The target is a bacterial FCD domain-containing protein.

Target sequence: MVQHSGLTQERWSSFSLLHQILMIGNEMNRAKKLFSPLDKTGLIFCYERVIYLTDLTVKSNPMRGLRKELLRWRDLVAEEYINLMSAEAIMPDINRHLKIFKSLLLLNPESAGQIPYLIKS

Starting nanobody, numbered sequentially along the chain: QVQLVESGGGLVQPGGSLRLSCAASGSISSLFLVGWYRQAPGEQRESVASMLSTGSLYYADSVKGRFTISRDNAKNTVALQMNSLKPEDTAVYYCHAITNRRGDYDQYWGQGTQVTVSS

All structures and changes in binding described here are computed rather than measured.

The first trial combines Tyr58→Trp in CDR2 with Tyr105→Ser in CDR3. Tyr58 rests on the target's Glu110, while Tyr105 lies against its Trp12, Phe15, Met23 and Glu27 and hydrogen-bonds to Arg11, Met23, Asn26 and Glu27. The double mutant should bind far less avidly than the starting design, our initial template. No reliable pose emerges. Losing so well-connected a ring is the likelier cause, though the substitutions cannot be separated.

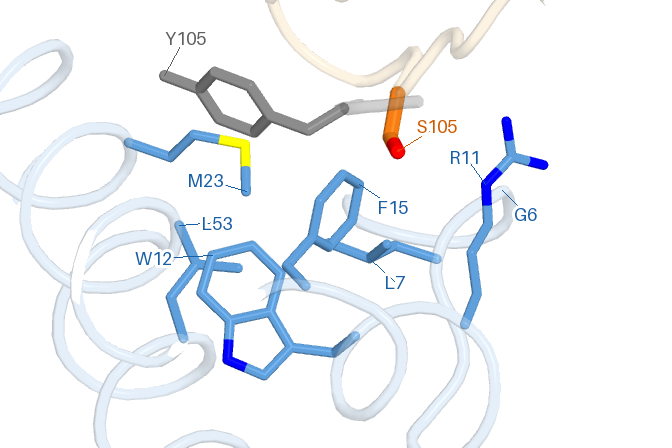
Tyr105→Ser near the target's Arg11, Trp12, Phe15 and Met23, with the old side chain gray, the new one orange and target residues blue. Each close-up shows one of several predicted models, with close polar atoms joined by dashes; the text counts only contacts that most of the models share.

Phe32→Tyr alters a CDR1 ring that sits against the target's Leu22, Met23 and Asn26. It yields a looser binder in the model. The tyrosine hydrogen-bonds to the Leu22 backbone, but the binder's Leu52 lets go of Leu22 and Gln114, which may outweigh the gain.

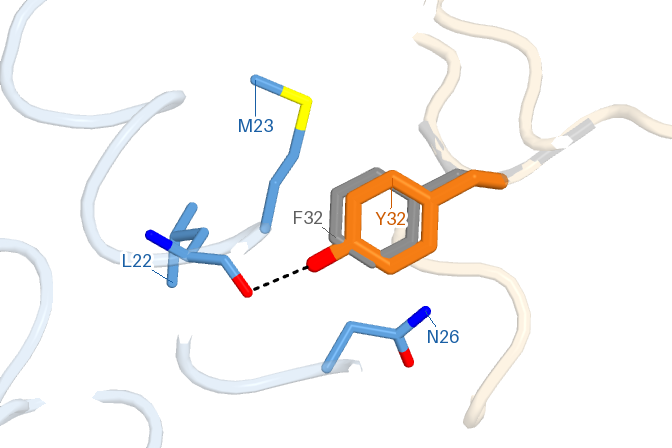
Phe32→Tyr with the target's Leu22, Met23 and Asn26.

Asn100→Leu replaces a CDR3 residue that only grazes the target's Asn26 and Glu27. Predicted binding goes down. Leucine leans on Arg30, while the binder's Tyr105 trades packing against Glu27 for Leu7 and its Leu52 loses Gln114. A hydrophobic side chain probably suits this polar patch poorly.

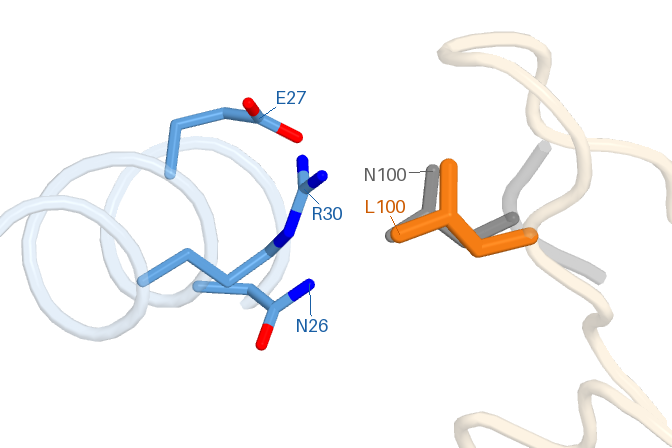
Asn100→Leu with the target's Asn26, Glu27 and Arg30.

Tyr105→Trp enlarges the ring lying among the target's Trp12, Phe15, Met23 and Glu27. It is expected to render the binder far less potent. The complex cannot be modelled convincingly, perhaps because an indole cannot reproduce tyrosine's fit and hydrogen bonding.

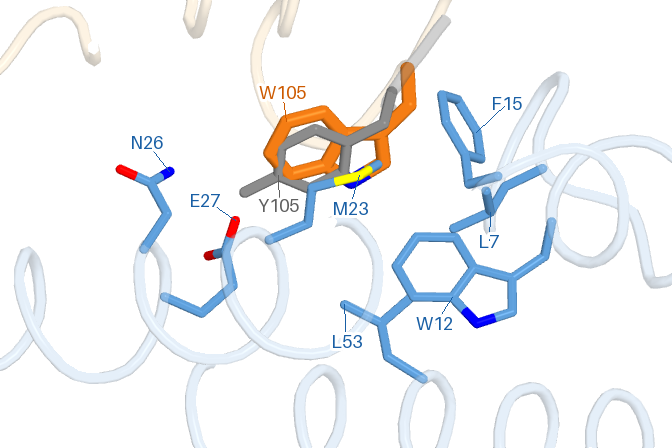
Tyr105→Trp among the target's Trp12, Phe15, Met23, Asn26 and Glu27.

Gln107→Trp replaces a CDR3 residue that hydrogen-bonds to the target's Ser14, both side chain and backbone, and touches Phe15. Computed binding deteriorates sharply, with no dependable pose. A rigid, bulky ring presumably cannot stand in for the amide.

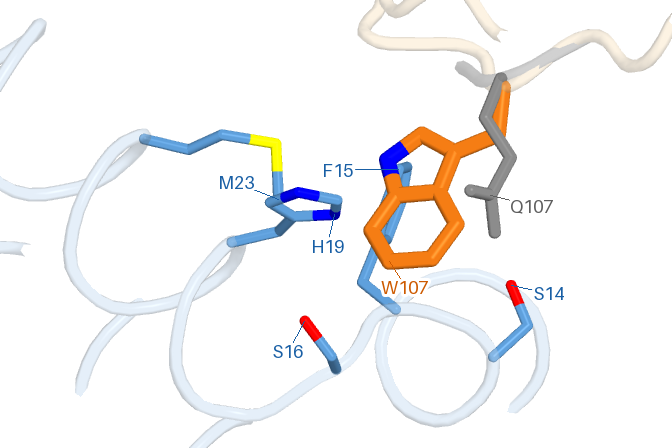
Gln107→Trp laid onto the template's pose, near the target's Ser14, Phe15 and His19.

Tyr105→Phe with Asp106→Glu removes the hydroxyl from the ring beside the target's Asn26 and Glu27 and lengthens a CDR3 acid salt-bridged to its Arg11. This mutant should bind far less avidly than the template. Its placement is uncertain. Since glutamate keeps the charge, I suspect the missing hydroxyl, but neither substitution is tested alone.

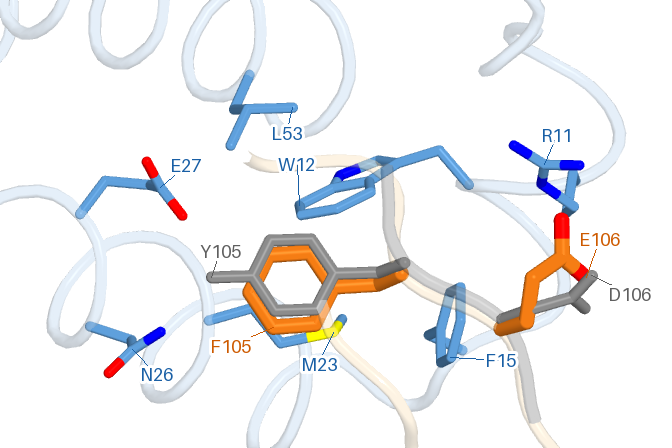
Tyr105→Phe and Asp106→Glu laid onto the template's pose, near the target's Arg11, Met23, Asn26 and Glu27.

Tyr58→Asn with Gln107→Tyr changes the residues touching the target's Glu110 and its Ser14 and Phe15, respectively. The pair yields a much looser predicted binder, without a credible pose. That fits the earlier difficulty with an aromatic at 107, although Asn58 may share the blame.

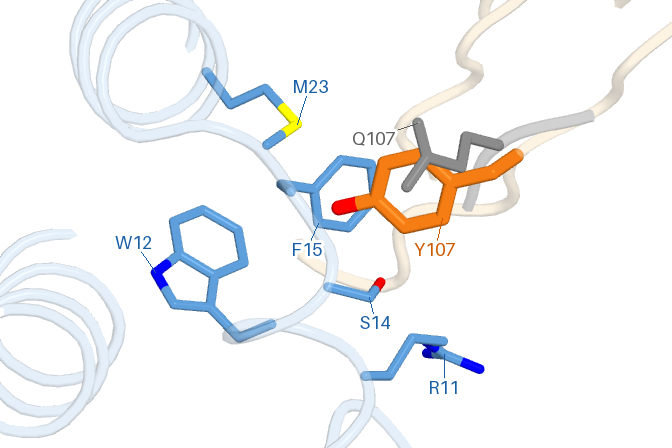
Gln107→Tyr laid onto the template's pose, near the target's Trp12, Ser14 and Phe15.

Leu57→Thr changes a CDR2 residue with no consistent target contact. Predicted binding goes up, and this variant becomes the template. Threonine merely brushes the target's Gln114, so the contacts do not explain the gain.

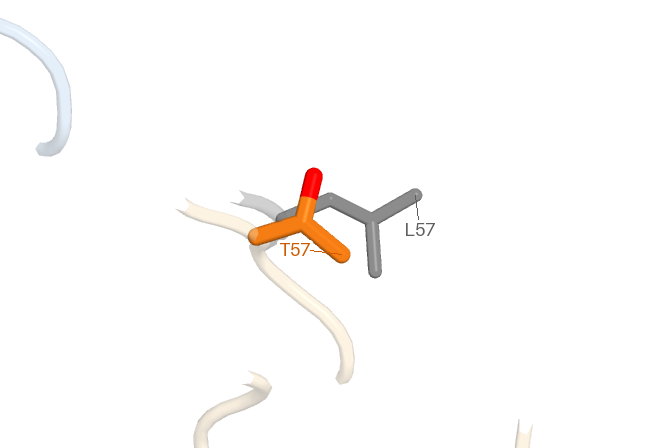
Leu57→Thr, with no target residue close enough to be drawn.

Tyr58→Ile replaces a ring that, in this template, rests on the target's Leu18. It renders the binder more potent in the prediction and is carried forward. Isoleucine keeps Leu18 and also reaches Glu110 and Gln114, while the binder's framework Tyr37 gains a hydrogen bond to His19. The compact, branched side chain seems to nestle better against these helical residues.

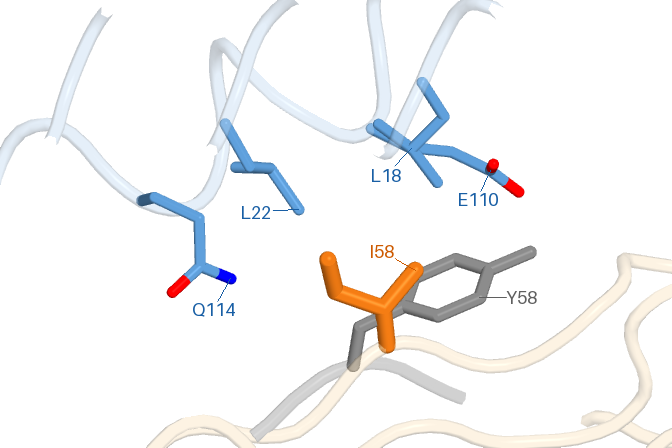
Tyr58→Ile with the target's Leu18, Leu22, Glu110 and Gln114.

Tyr59→His in CDR2 comes with Asn100→Asp. Tyr59 skims the target's Glu110, and Asn100 its Asn26 and Glu27. Computed binding improves, and both substitutions enter the template. His59 remains peripheral, whereas Asp100 hydrogen-bonds to Asn26 and forms a salt bridge with Arg30, despite the like charge of Glu27 nearby. That bridge, which neither asparagine nor leucine can make, is a plausible explanation, though no variant isolates it.

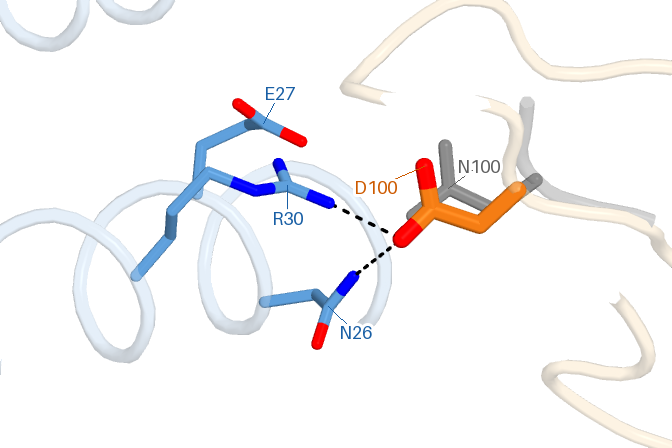
Asn100→Asp with the target's Asn26, Glu27 and Arg30.

Ile98→Gln puts an amide in place of a CDR3 side chain nestled against the target's Phe15, His19 and Met23. The mutant should bind far less avidly than the template. No trustworthy pose is found, probably because this largely nonpolar surface needs a hydrophobic partner.

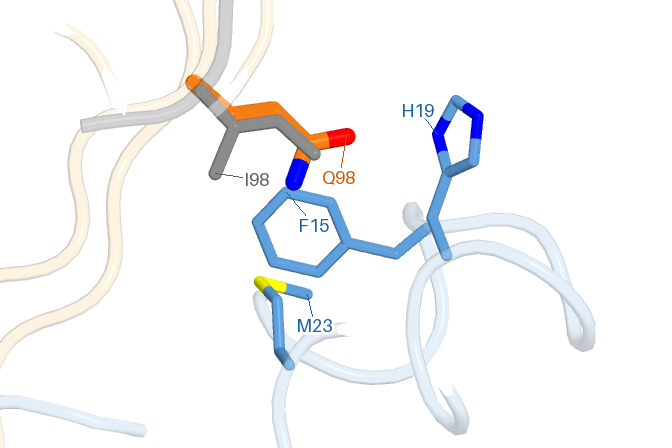
Ile98→Gln with the target's Phe15, His19 and Met23.

Asp106→Tyr removes an acid that both lies against the target's Arg11 and pairs with its charge. It yields a binder predicted to be roughly equivalent to the template, which is retained. Tyrosine still lies along Arg11, and that contact may compensate for the lost salt bridge.

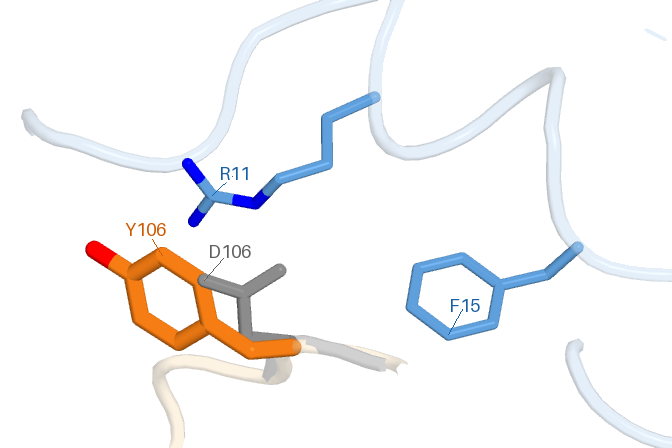
Asp106→Tyr with the target's Arg11 and Phe15.

Tyr105→Leu replaces the ring that now rests on the target's Met23 and Glu27 and still hydrogen-bonds to Arg11, Met23, Asn26 and Glu27. Predicted binding drops steeply, and the pose becomes unreliable. Hydrophobic bulk alone seems insufficient, consistent with a need for both ring and hydroxyl.

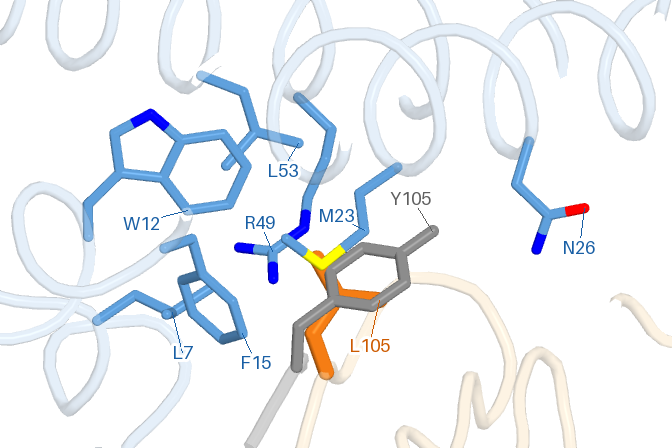
Tyr105→Leu among the target's Trp12, Phe15, Met23 and Asn26.

Arg102→Leu alters a CDR3 residue in only glancing contact with the target's Arg30 and Arg49. It renders the modelled binder neither more nor less potent, and is not kept. Leucine is equally marginal, so any repulsion between the arginines probably matters little.

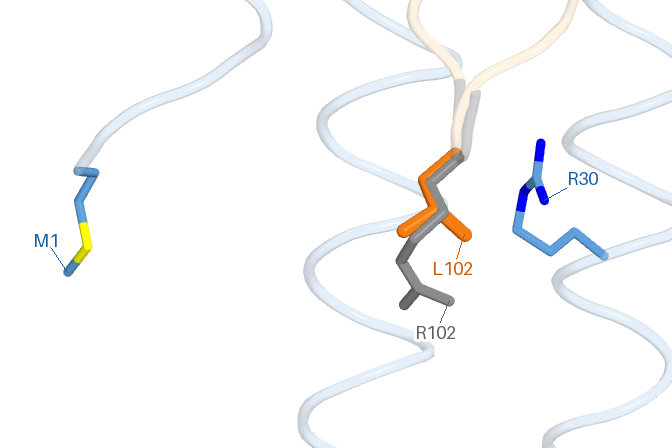
Arg102→Leu with the target's Met1 and Arg30.

Phe32→Tyr returns on the current template, where the ring still meets the target's Leu22, Met23 and Asn26. Computed binding holds steady, and phenylalanine stays. The hydrogen bond to the Leu22 backbone reappears, this time without the binder's Leu52 losing contacts, which may be why the earlier penalty is absent.

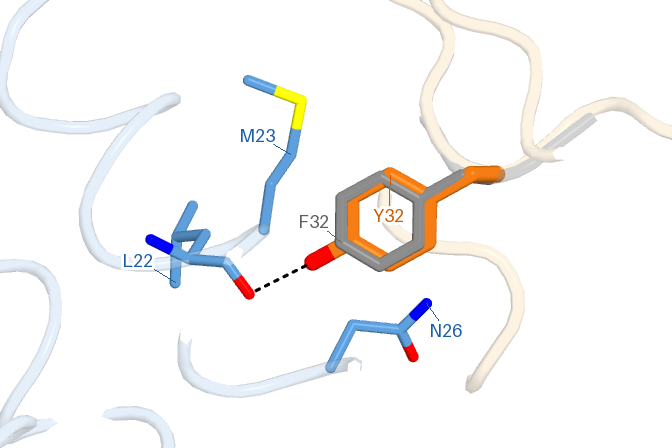
Phe32→Tyr with the target's Leu22, Met23 and Asn26.

Phe32→Tyr is next paired with Asp106→Asn, changing the ring on the target's Leu22, Met23 and Asn26 and the acid bridging to its Arg11. The mutant should bind much as the template does, and neither substitution is adopted. Tyr32 behaves as before, and Asn106 lies against Arg11 and hydrogen-bonds to it. The charge at 106 again looks dispensable.

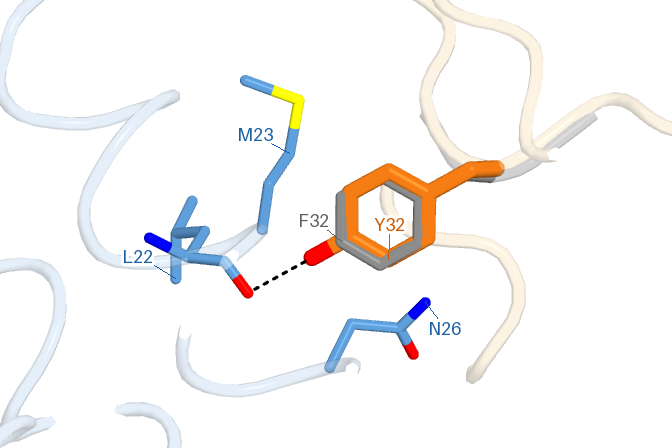
Phe32→Tyr, from the paired variant, with the target's Leu22, Met23 and Asn26.

Phe32→Val with His96→Ser shrinks both that CDR1 ring and a CDR3 residue just within reach of the target's His19. Together they yield a far looser predicted binder, with no settled pose. Valine probably cannot cover Leu22, Met23 and Asn26 as a ring does, but Ser96 may contribute too.

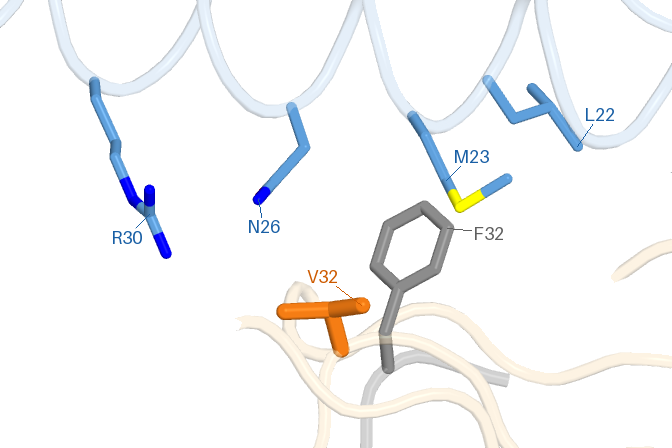
Phe32→Val with the target's Leu22, Met23, Asn26 and Arg30.

Leu33→His changes a CDR1 residue lying against the target's His19. Predicted binding goes down, so leucine stays. The new histidine touches and hydrogen-bonds to His19, and the binder's Leu52 picks up Gln114. However, its Tyr37 and Ser50 lose their hydrogen bonds to His19, and Tyr37 its packing as well. The new bond apparently displaces a better arrangement.

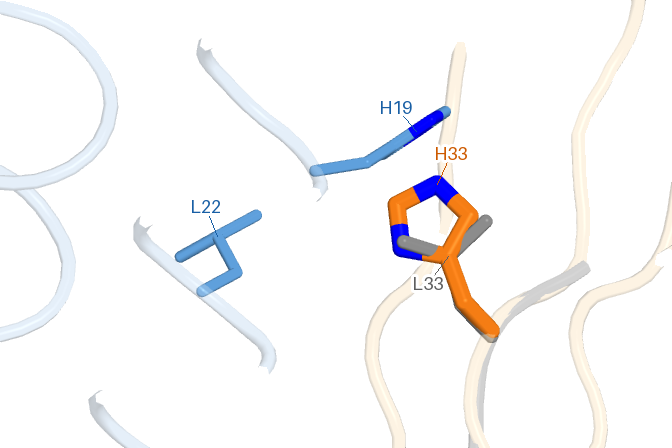
Leu33→His with the target's His19 and Leu22.

The best design overall carries Leu57→Thr, Tyr58→Ile, Tyr59→His and Asn100→Asp. It is predicted to bind far better than the starting nanobody, through a confidently modelled interface.

Final sequence: QVQLVESGGGLVQPGGSLRLSCAASGSISSLFLVGWYRQAPGEQRESVASMLSTGSTIHADSVKGRFTISRDNAKNTVALQMNSLKPEDTAVYYCHAITDRRGDYDQYWGQGTQVTVSS

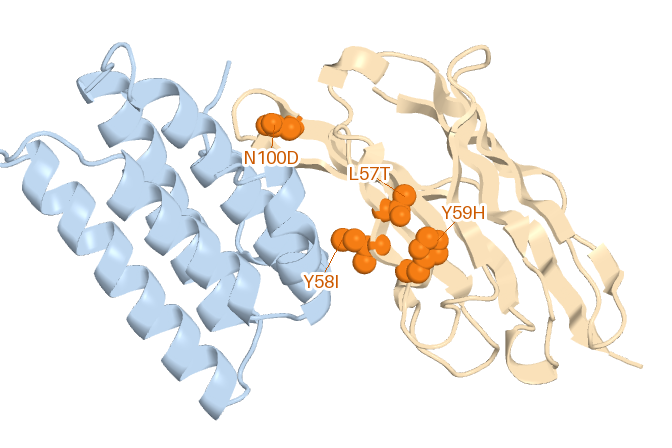
The final complex, with the target pale blue, the binder pale orange and side chains that differ from the start as orange spheres.

For this target, the predictions favor hydrophobic cover over Phe15, Leu18, Leu22 and Met23, with specific polar partners around it. In the binder, that means an aromatic ring at 32, isoleucine at 98 and a branched hydrophobe such as isoleucine at 58. Tyr105 appears central, combining packing with hydrogen bonds to the target's Met23, Asn26 and Glu27, and every variant replacing it is predicted to fare far worse. Gln107 suits the target's Ser14, and leucine at 33 leaves the binder's Tyr37 and Ser50 free to bond with His19.

The predictions also favor threonine at 57, for unclear reasons, and an acid at 100 facing the target's Arg30, though that was tested only alongside His59. Positions 102 and 106 look tolerant. They argue against bulky aromatics at 107, a polar residue at 98, leucine at 100, and new hydrogen bonds that come at the expense of established contacts.